A tryptophan on a β-strand of Protein ElaA, from Enterobacterales, was the most distinctive residue of the site considered here. Its broad indole ring lay among a mixture of nonpolar, polar and charged side chains. The binder was a 74-residue minibinder, and each candidate carried a single mutation of the reference, meaning the best design up to that point. All structures and outcomes were predicted by computation, and none was checked by experiment.

Target sequence: MDGDDLVGDNRHILGWHQDELVAYARILKSDNESDPVVIGRVIVSDAWRGAKLGQQLMAKTLESCGRHWPDKPLYLGAQAHLQPFYARFGFIPVTDVYDEDGIPHRGMAREVHQA

Starting binder sequence: NLAELRRALSEEEFKEEILRMIARRLRENSGKSEEEIREEIRDLRRFLRSIRVPPDGRYPDGIFLDPGAIRRSQ

Structure prediction before any mutation:
Amino acid sequence: MDGDDLVGDNRHILGWHQDELVAYARILKSDNESDPVVIGRVIVSDAWRGAKLGQQLMAKTLESCGRHWPDKPLYLGAQAHLQPFYARFGFIPVTDVYDEDGIPHRGMAREVHQA
Amino acid sequence: NLAELRRALSEEEFKEEILRMIARRLRENSGKSEEEIREEIRDLRRFLRSIRVPPDGRYPDGIFLDPGAIRRSQ
Repeated sequence: MDGDDLVGDNRHILGWHQDELVAYARILKSDNESDPVVIGRVIVSDAWRGAKLGQQLMAKTLESCGRHWPDKPLYLGAQAHLQPFYARFGFIPVTDVYDEDGIPHRGMAREVHQA
Repeated sequence: NLAELRRALSEEEFKEEILRMIARRLRENSGKSEEEIREEIRDLRRFLRSIRVPPDGRYPDGIFLDPGAIRRSQ
């Protein structure tokens, strides 16, 4: 067993208010180099509605992705009504709309072209 | 603030507190199954083992803000 193998390829972005977790995102890195980096579990507490907290969470998530995998495209499955939000960060639709747990979703990707 | 909490706890105790807080939030704010939650907590535990959490509250890619600086409005 390689004790110094790659540790913690996945990353987690946590947003706090005092001692309370109010925002969370997960970044999944596949061992397959042809796969994009996947952003998931984008959660913002309802108590912070109308907030720029979602923008801050995404900015930090993108900063982490750029630091660790600057040459990888990014992917996420967006709730369909949030497409304009993710579009502001350079994500574009790459799937048809699909149902997930009764909520319409759409796969969105962000290219690497802007260096 | 988190820097005070980190100084009050050992690194291991602080990581366990983080895990408890995240598990609570996932159960409160999702329709996820218990299996999905267990898998995510397992992945998060692996991530936390892979990082150092210094007493000054600096974190590698986590802990990005105190939302108190964000205006709360209805």

## Candidate 1: Pro67

With binder proline 67 mutated to valine, affinity was estimated to be lower than that of the starting reference. Neither design had a reliable placement on the target, so no contact could explain the result at this loop position.

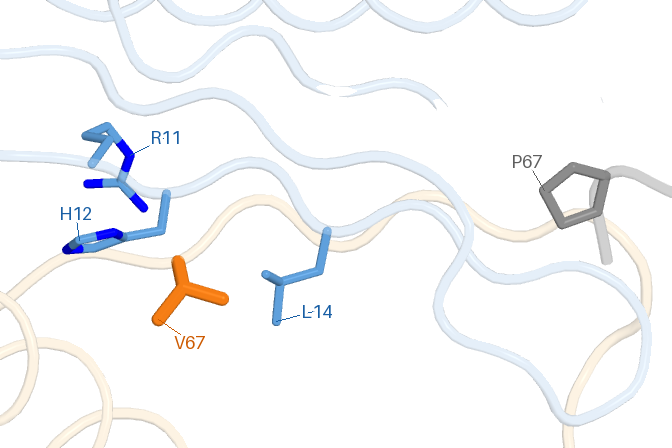
Proline 67 to valine near target Arg11, His12 and Leu14, with the old binder overlaid on the new pose, the old side chain gray, the new one orange and target residues blue. Only one of the repeated predictions is pictured each time, with dashes for its possible hydrogen bonds; only those that persist from model to model count as bonds in the text.

## Candidate 2: Asp61

The aspartate 61 to phenylalanine variant was predicted to lose affinity. An aromatic ring replaced a negative charge in a binder loop, and the binding mode stayed uncertain.

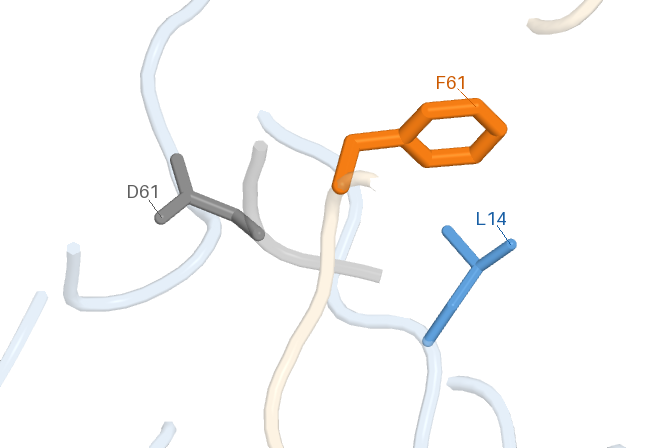
Aspartate 61 to phenylalanine near target Leu14, with the old binder overlaid on the new pose.

## Candidate 3: Asp61

In the aspartate 61 to tryptophan variant, modelled binding was weaker than in the reference. Both aromatic results suggested a preference for a small or acidic residue, although there was no trustworthy pose to show why.

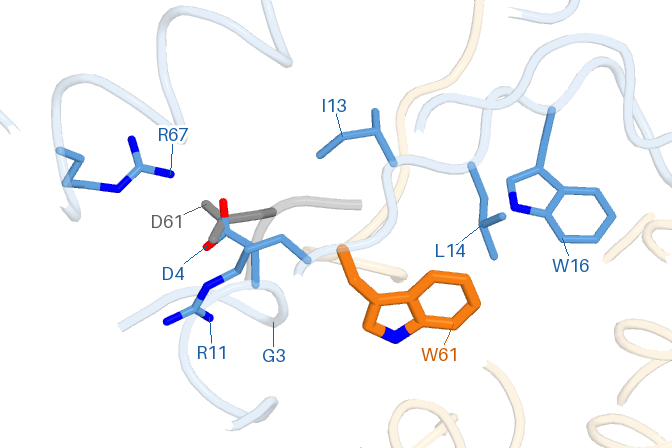
Aspartate 61 to tryptophan near target Arg11, Ile13, Leu14, Trp16 and Arg67.

## Candidate 4: Gly62

Mutating glycine 62 to leucine had a roughly neutral predicted influence on binding. The added loop side chain left the binder's placement unresolved, and it was not kept.

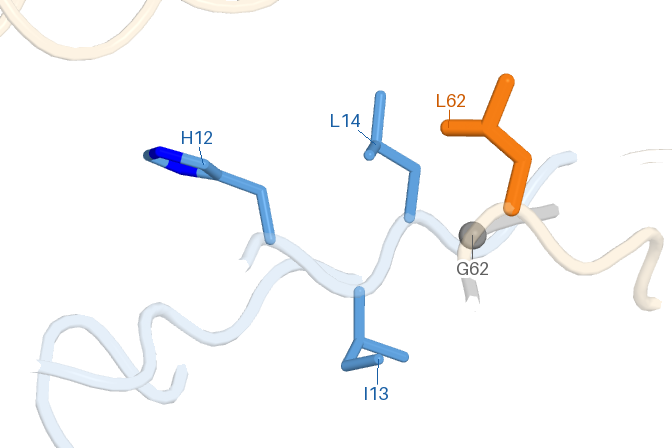
Glycine 62 to leucine near target His12, Ile13 and Leu14.

## Candidate 5: Ser73

For serine 73 to tryptophan, estimated affinity was close to that of the reference. A large ring near the binder's C-terminus produced no well-defined complex, so the starting design remained the reference.

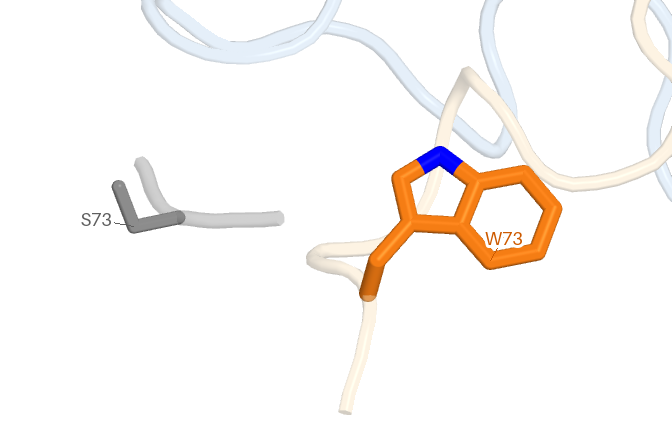
Serine 73 to tryptophan, with the old binder overlaid on the new pose and no target residue near enough to draw.

## Candidate 6: Asp66

The aspartate 66 to valine variant was predicted to gain a great deal of affinity, and it became the reference. The binder now took a definite position. Its loop residue Val66 nestled against target Gly15, Trp16, Val22 and Leu53, while its backbone hydrogen-bonded to the Trp16 backbone and to His17. Valine probably suited this largely nonpolar patch because burying a carboxylate there would cost it favorable interactions with water.

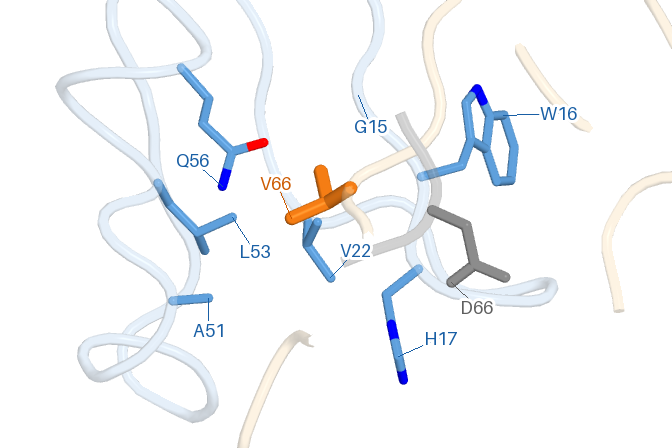
Aspartate 66 to valine near target Gly15, Trp16, His17, Val22 and Leu53.

## Candidate 7: Arg25

With arginine 25 mutated to phenylalanine, computed binding was stronger, and the mutation was carried forward. In the binder's second helix, arginine had hydrogen-bonded to the backbone of target Leu21. The ring instead lay against Leu21, Val22, Tyr24, Ile43 and Ser45, and covering this mostly hydrophobic surface plausibly outweighed the lost bond. Other contacts shifted too: binder Ile22 moved from target Tyr24 to Trp16, while binder Leu26 and Glu40 engaged Tyr24.

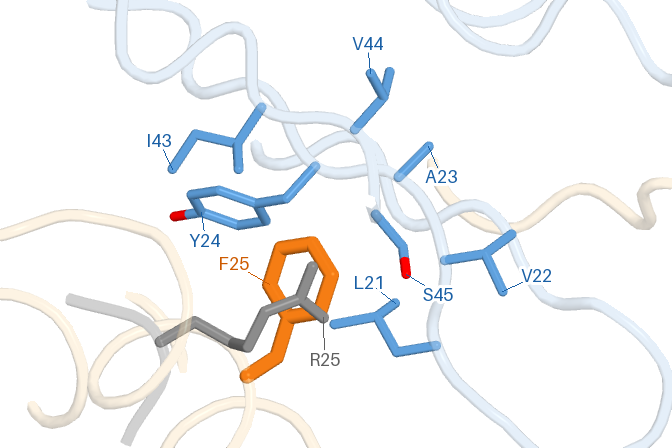
Arginine 25 to phenylalanine near target Leu21, Val22, Tyr24, Ile43 and Ser45.

## Candidate 8: Phe25

Phenylalanine 25 to leucine was predicted to disfavor binding, so phenylalanine stayed. Of the ring's target partners, leucine retained only Ile43. It was hydrophobic but apparently too small to span the patch, and contacts gained elsewhere did not compensate.

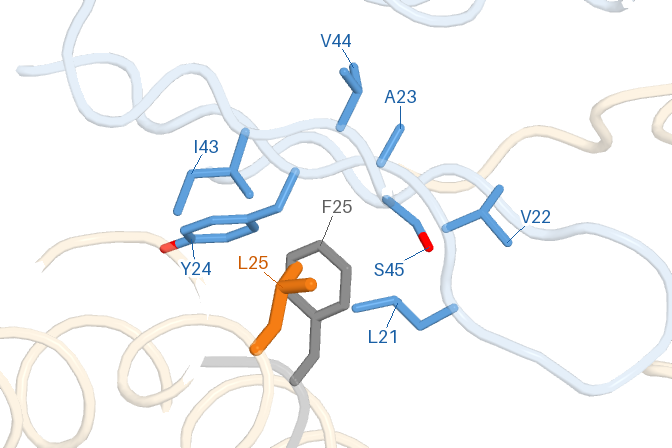
Phenylalanine 25 to leucine near target Leu21, Tyr24 and Ile43.

## Candidate 9: Leu2

The leucine 2 to isoleucine variant had a lower estimated affinity than the reference. In the binder's first helix, both residues touched target Trp16 and formed a backbone hydrogen bond with Gln18, and isoleucine also reached Asp19. These contacts did not account for the decline.

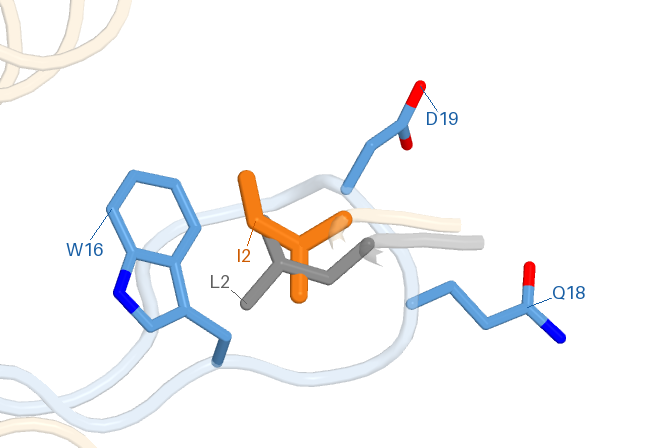
Leucine 2 to isoleucine near target Trp16, Gln18 and Asp19.

## Candidate 10: Gly62

The glycine 62 to tryptophan variant was expected to lose much of its affinity. The backbone hydrogen bond with target Leu14 survived, and the indole added contact with that residue. However, binder Asn1 and Leu2 lost their interactions with target Gln18, and binder Ile22 left Trp16. The bulky ring may have shifted the binder's seating. The earlier neutral result with leucine came from a design with no settled pose to disturb.

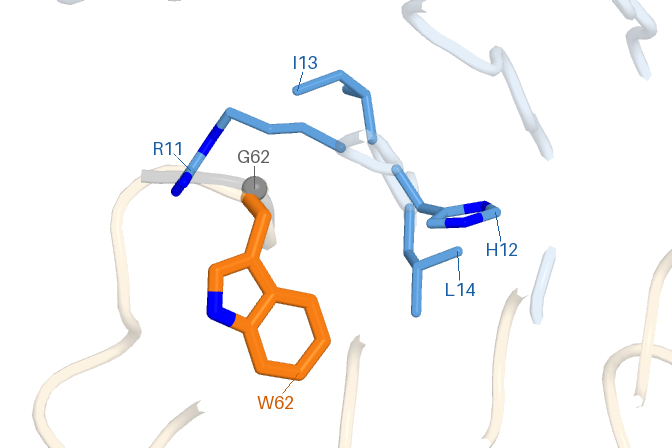
Glycine 62 to tryptophan near target Arg11, His12, Ile13 and Leu14.

## Candidate 11: Leu44

In the leucine 44 to lysine variant, modelled binding was far weaker. Leucine, in the binder's third helix, had rested on target His12, whereas lysine found no lasting partner. Binder Glu40 also lost its hold on target Tyr24, as did Ile22 on Trp16. A flexible, charged side chain probably could not support the same packing.

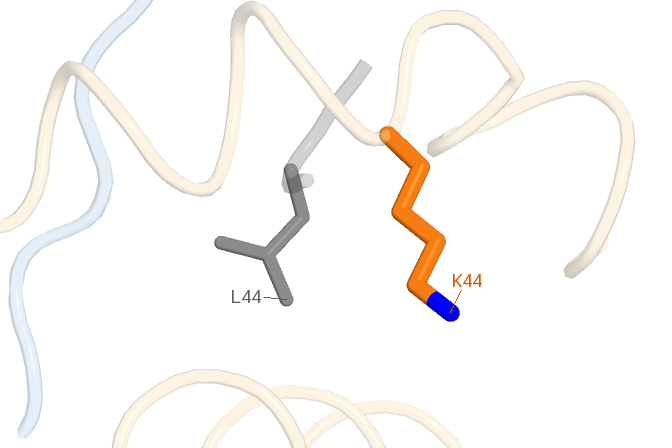
Leucine 44 to lysine, with the old binder overlaid on the new pose and no target residue near enough to draw.

## Candidate 12: Met21

Methionine 21 to arginine was predicted to favor binding, and this variant became the reference. From the binder's second helix, arginine preserved methionine's contact with target Trp16 and added a salt bridge to Asp19 and a hydrogen bond to its backbone. The gain likely reflected arginine's dual character: its long side chain could lie against a ring while delivering a positive charge to a nearby acid.

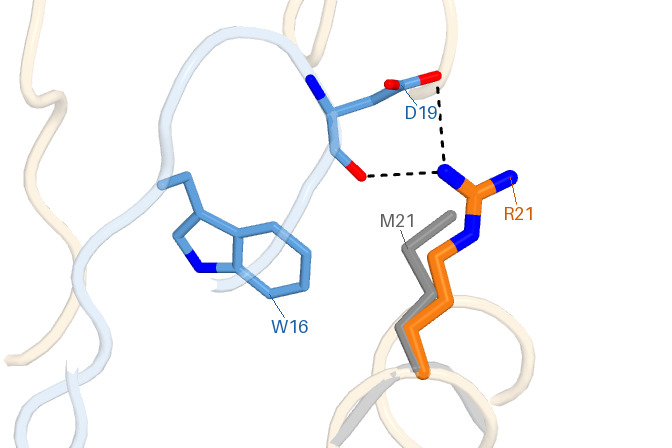
Methionine 21 to arginine near target Trp16 and Asp19.

## Candidate 13: Phe25

For phenylalanine 25 to isoleucine, estimated affinity fell far below that of the reference. The ring had covered target Leu21 through Tyr24 as well as Ile43 and Ser45, but isoleucine reached only Leu21. Its short, β-branched shape, also less suited to a helix, seemed a poor substitute for a flat aromatic face.

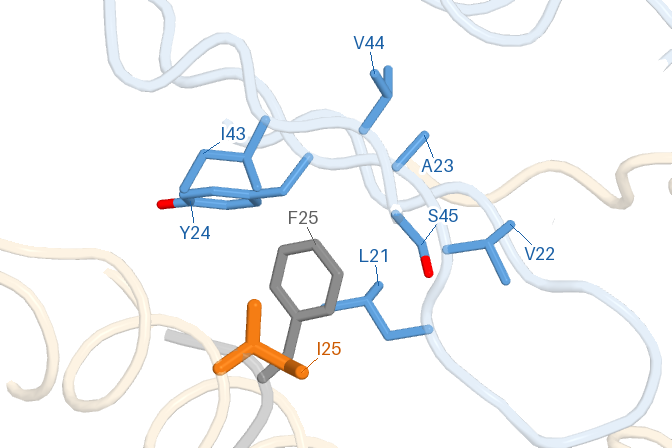
Phenylalanine 25 to isoleucine near target Leu21, Ala23, Tyr24 and Ile43.

## Candidate 14: Phe25

Phenylalanine 25 to leucine, now in a binder carrying Arg21, was predicted to cause a large loss of affinity. Leucine touched only target Tyr24 and Ile43, and the salt bridge from binder Arg21 to target Asp19 disappeared. That additional loss might explain why the same mutation cost more than before.

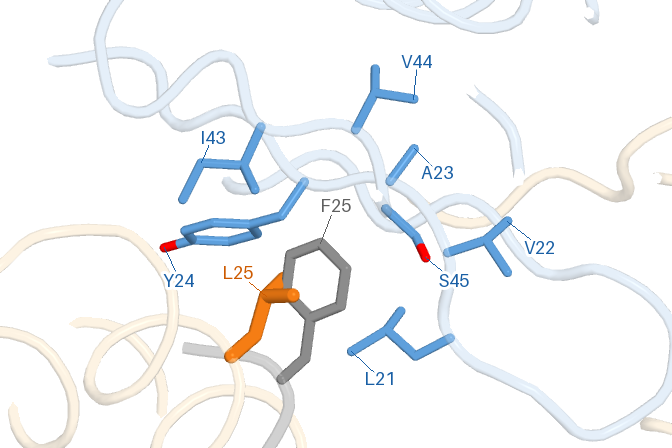
Phenylalanine 25 to leucine near target Leu21, Tyr24, Ile43 and Ser45.

## Candidate 15: Phe64

With phenylalanine 64 mutated to methionine, computed binding was much weaker. This binder strand residue kept its backbone hydrogen bonds with target Leu14 and Trp16, along with contacts to Gly15 and the helical residues Gln56, Leu57 and Lys60. Packing against Ile13 and Leu14 was lost. The rigid ring presumably filled the space between the target's strand and helix better than flexible methionine.

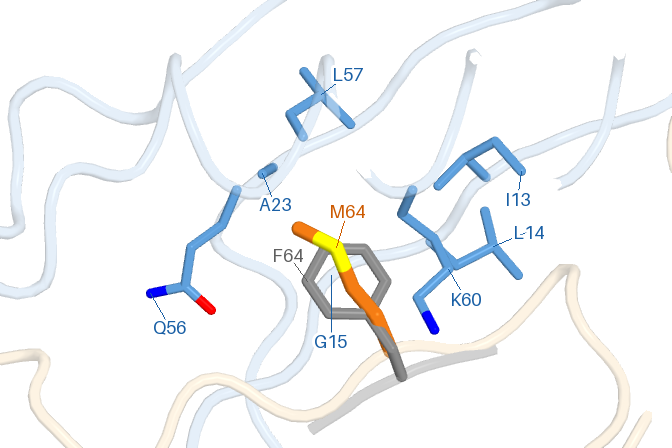
Phenylalanine 64 to methionine near target Ile13, Leu14, Gln56, Leu57 and Lys60.

## Candidate 16: Ile70

Isoleucine 70 to serine strongly disfavored binding in the prediction. This loop isoleucine had only grazed target Trp48, and serine made no persistent contact, a difference that hardly explained so large an effect. Binder Phe64 also parted from target Gln56, and binder Arg72 from Trp48, so isoleucine may have helped hold this part of the binder in shape.

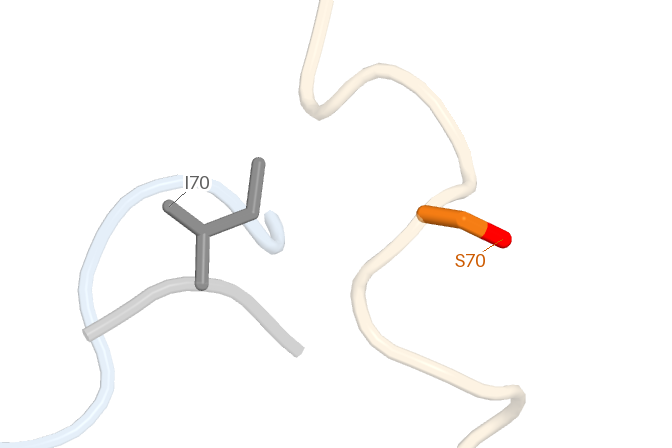
Isoleucine 70 to serine, with the old binder overlaid on the new pose and no target residue near enough to draw.

## Candidate 17: Ser30

The serine 30 to tyrosine variant had an estimated affinity near that of the reference and was not adopted. The loop serine had just brushed target Ile43. Tyrosine leaned on Ile43 and Arg41 and hydrogen-bonded to the latter, while binder Lys32 lost both its packing and its like-charge proximity to Arg41. The added contacts brought no clear net benefit.

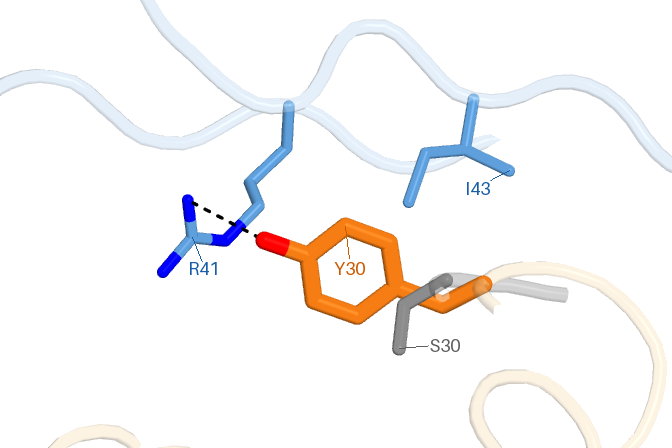
Serine 30 to tyrosine near target Arg41 and Ile43.

## Candidate 18: Leu44

The leucine 44 to phenylalanine variant was predicted to lose affinity sharply. The ring kept contact with target His12 and added Leu14, yet binder Glu40 separated from target Tyr24, and Ile22 from Trp16, just as with lysine. The position appeared to require moderate size as well as nonpolar character.

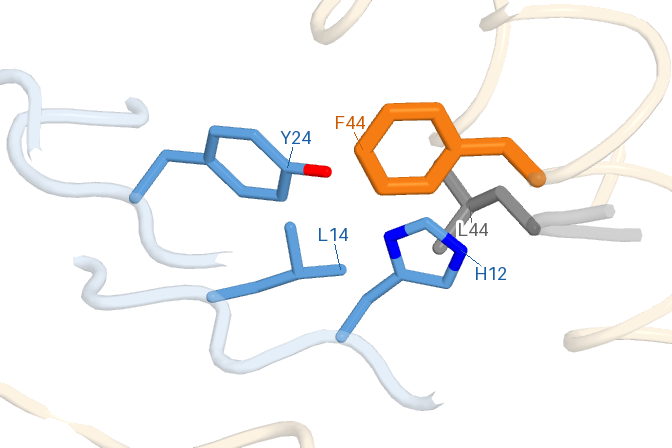
Leucine 44 to phenylalanine near target His12, Leu14 and Tyr24.

## The resulting design

The best design combined aspartate 66 to valine, arginine 25 to phenylalanine and methionine 21 to arginine. It was predicted to bind far better than the start, with a confidently modelled interface.

Final binder sequence: NLAELRRALSEEEFKEEILRRIARFLRENSGKSEEEIREEIRDLRRFLRSIRVPPDGRYPDGIFLVPGAIRRSQ

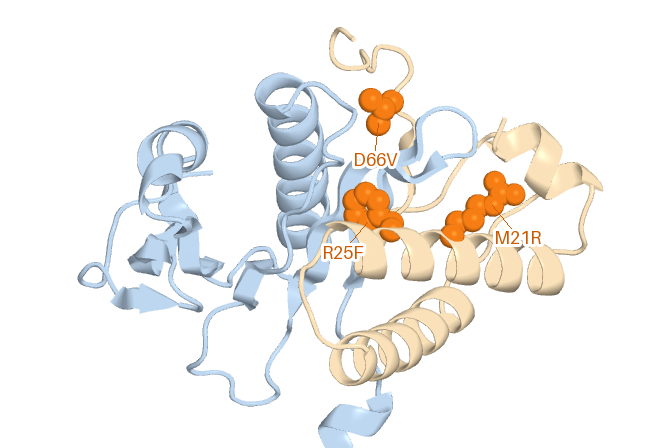
The whole final complex, with the target pale blue, the binder pale orange and side chains differing from the start as orange spheres.

## What ElaA wanted from a binder

The predictions favored backbone pairing with target Leu14 and Trp16 through binder Gly62, Phe64 and Val66, supported by well-fitted side chains. These were a compact nonpolar residue at binder position 66, an aromatic ring at 64 between the target's strand and helix, and another ring at 25 across the patch around target Leu21, Tyr24 and Ile43. At binder position 21, they favored a long, positive side chain reaching both target Trp16 and Asp19.

They also favored retaining binder Leu2, Leu44, Ile70 and Asp61, the last of which formed salt bridges with target Arg11 and Arg67 in the final model. Changes to avoid included the charged residues tried at binder positions 25, 44 and 66, aromatic bulk at 44, 61 or 62, nonaromatic replacements at 25 or 64, and a small polar residue at 70. An extra local contact was of little predicted value when the rest of the interface loosened.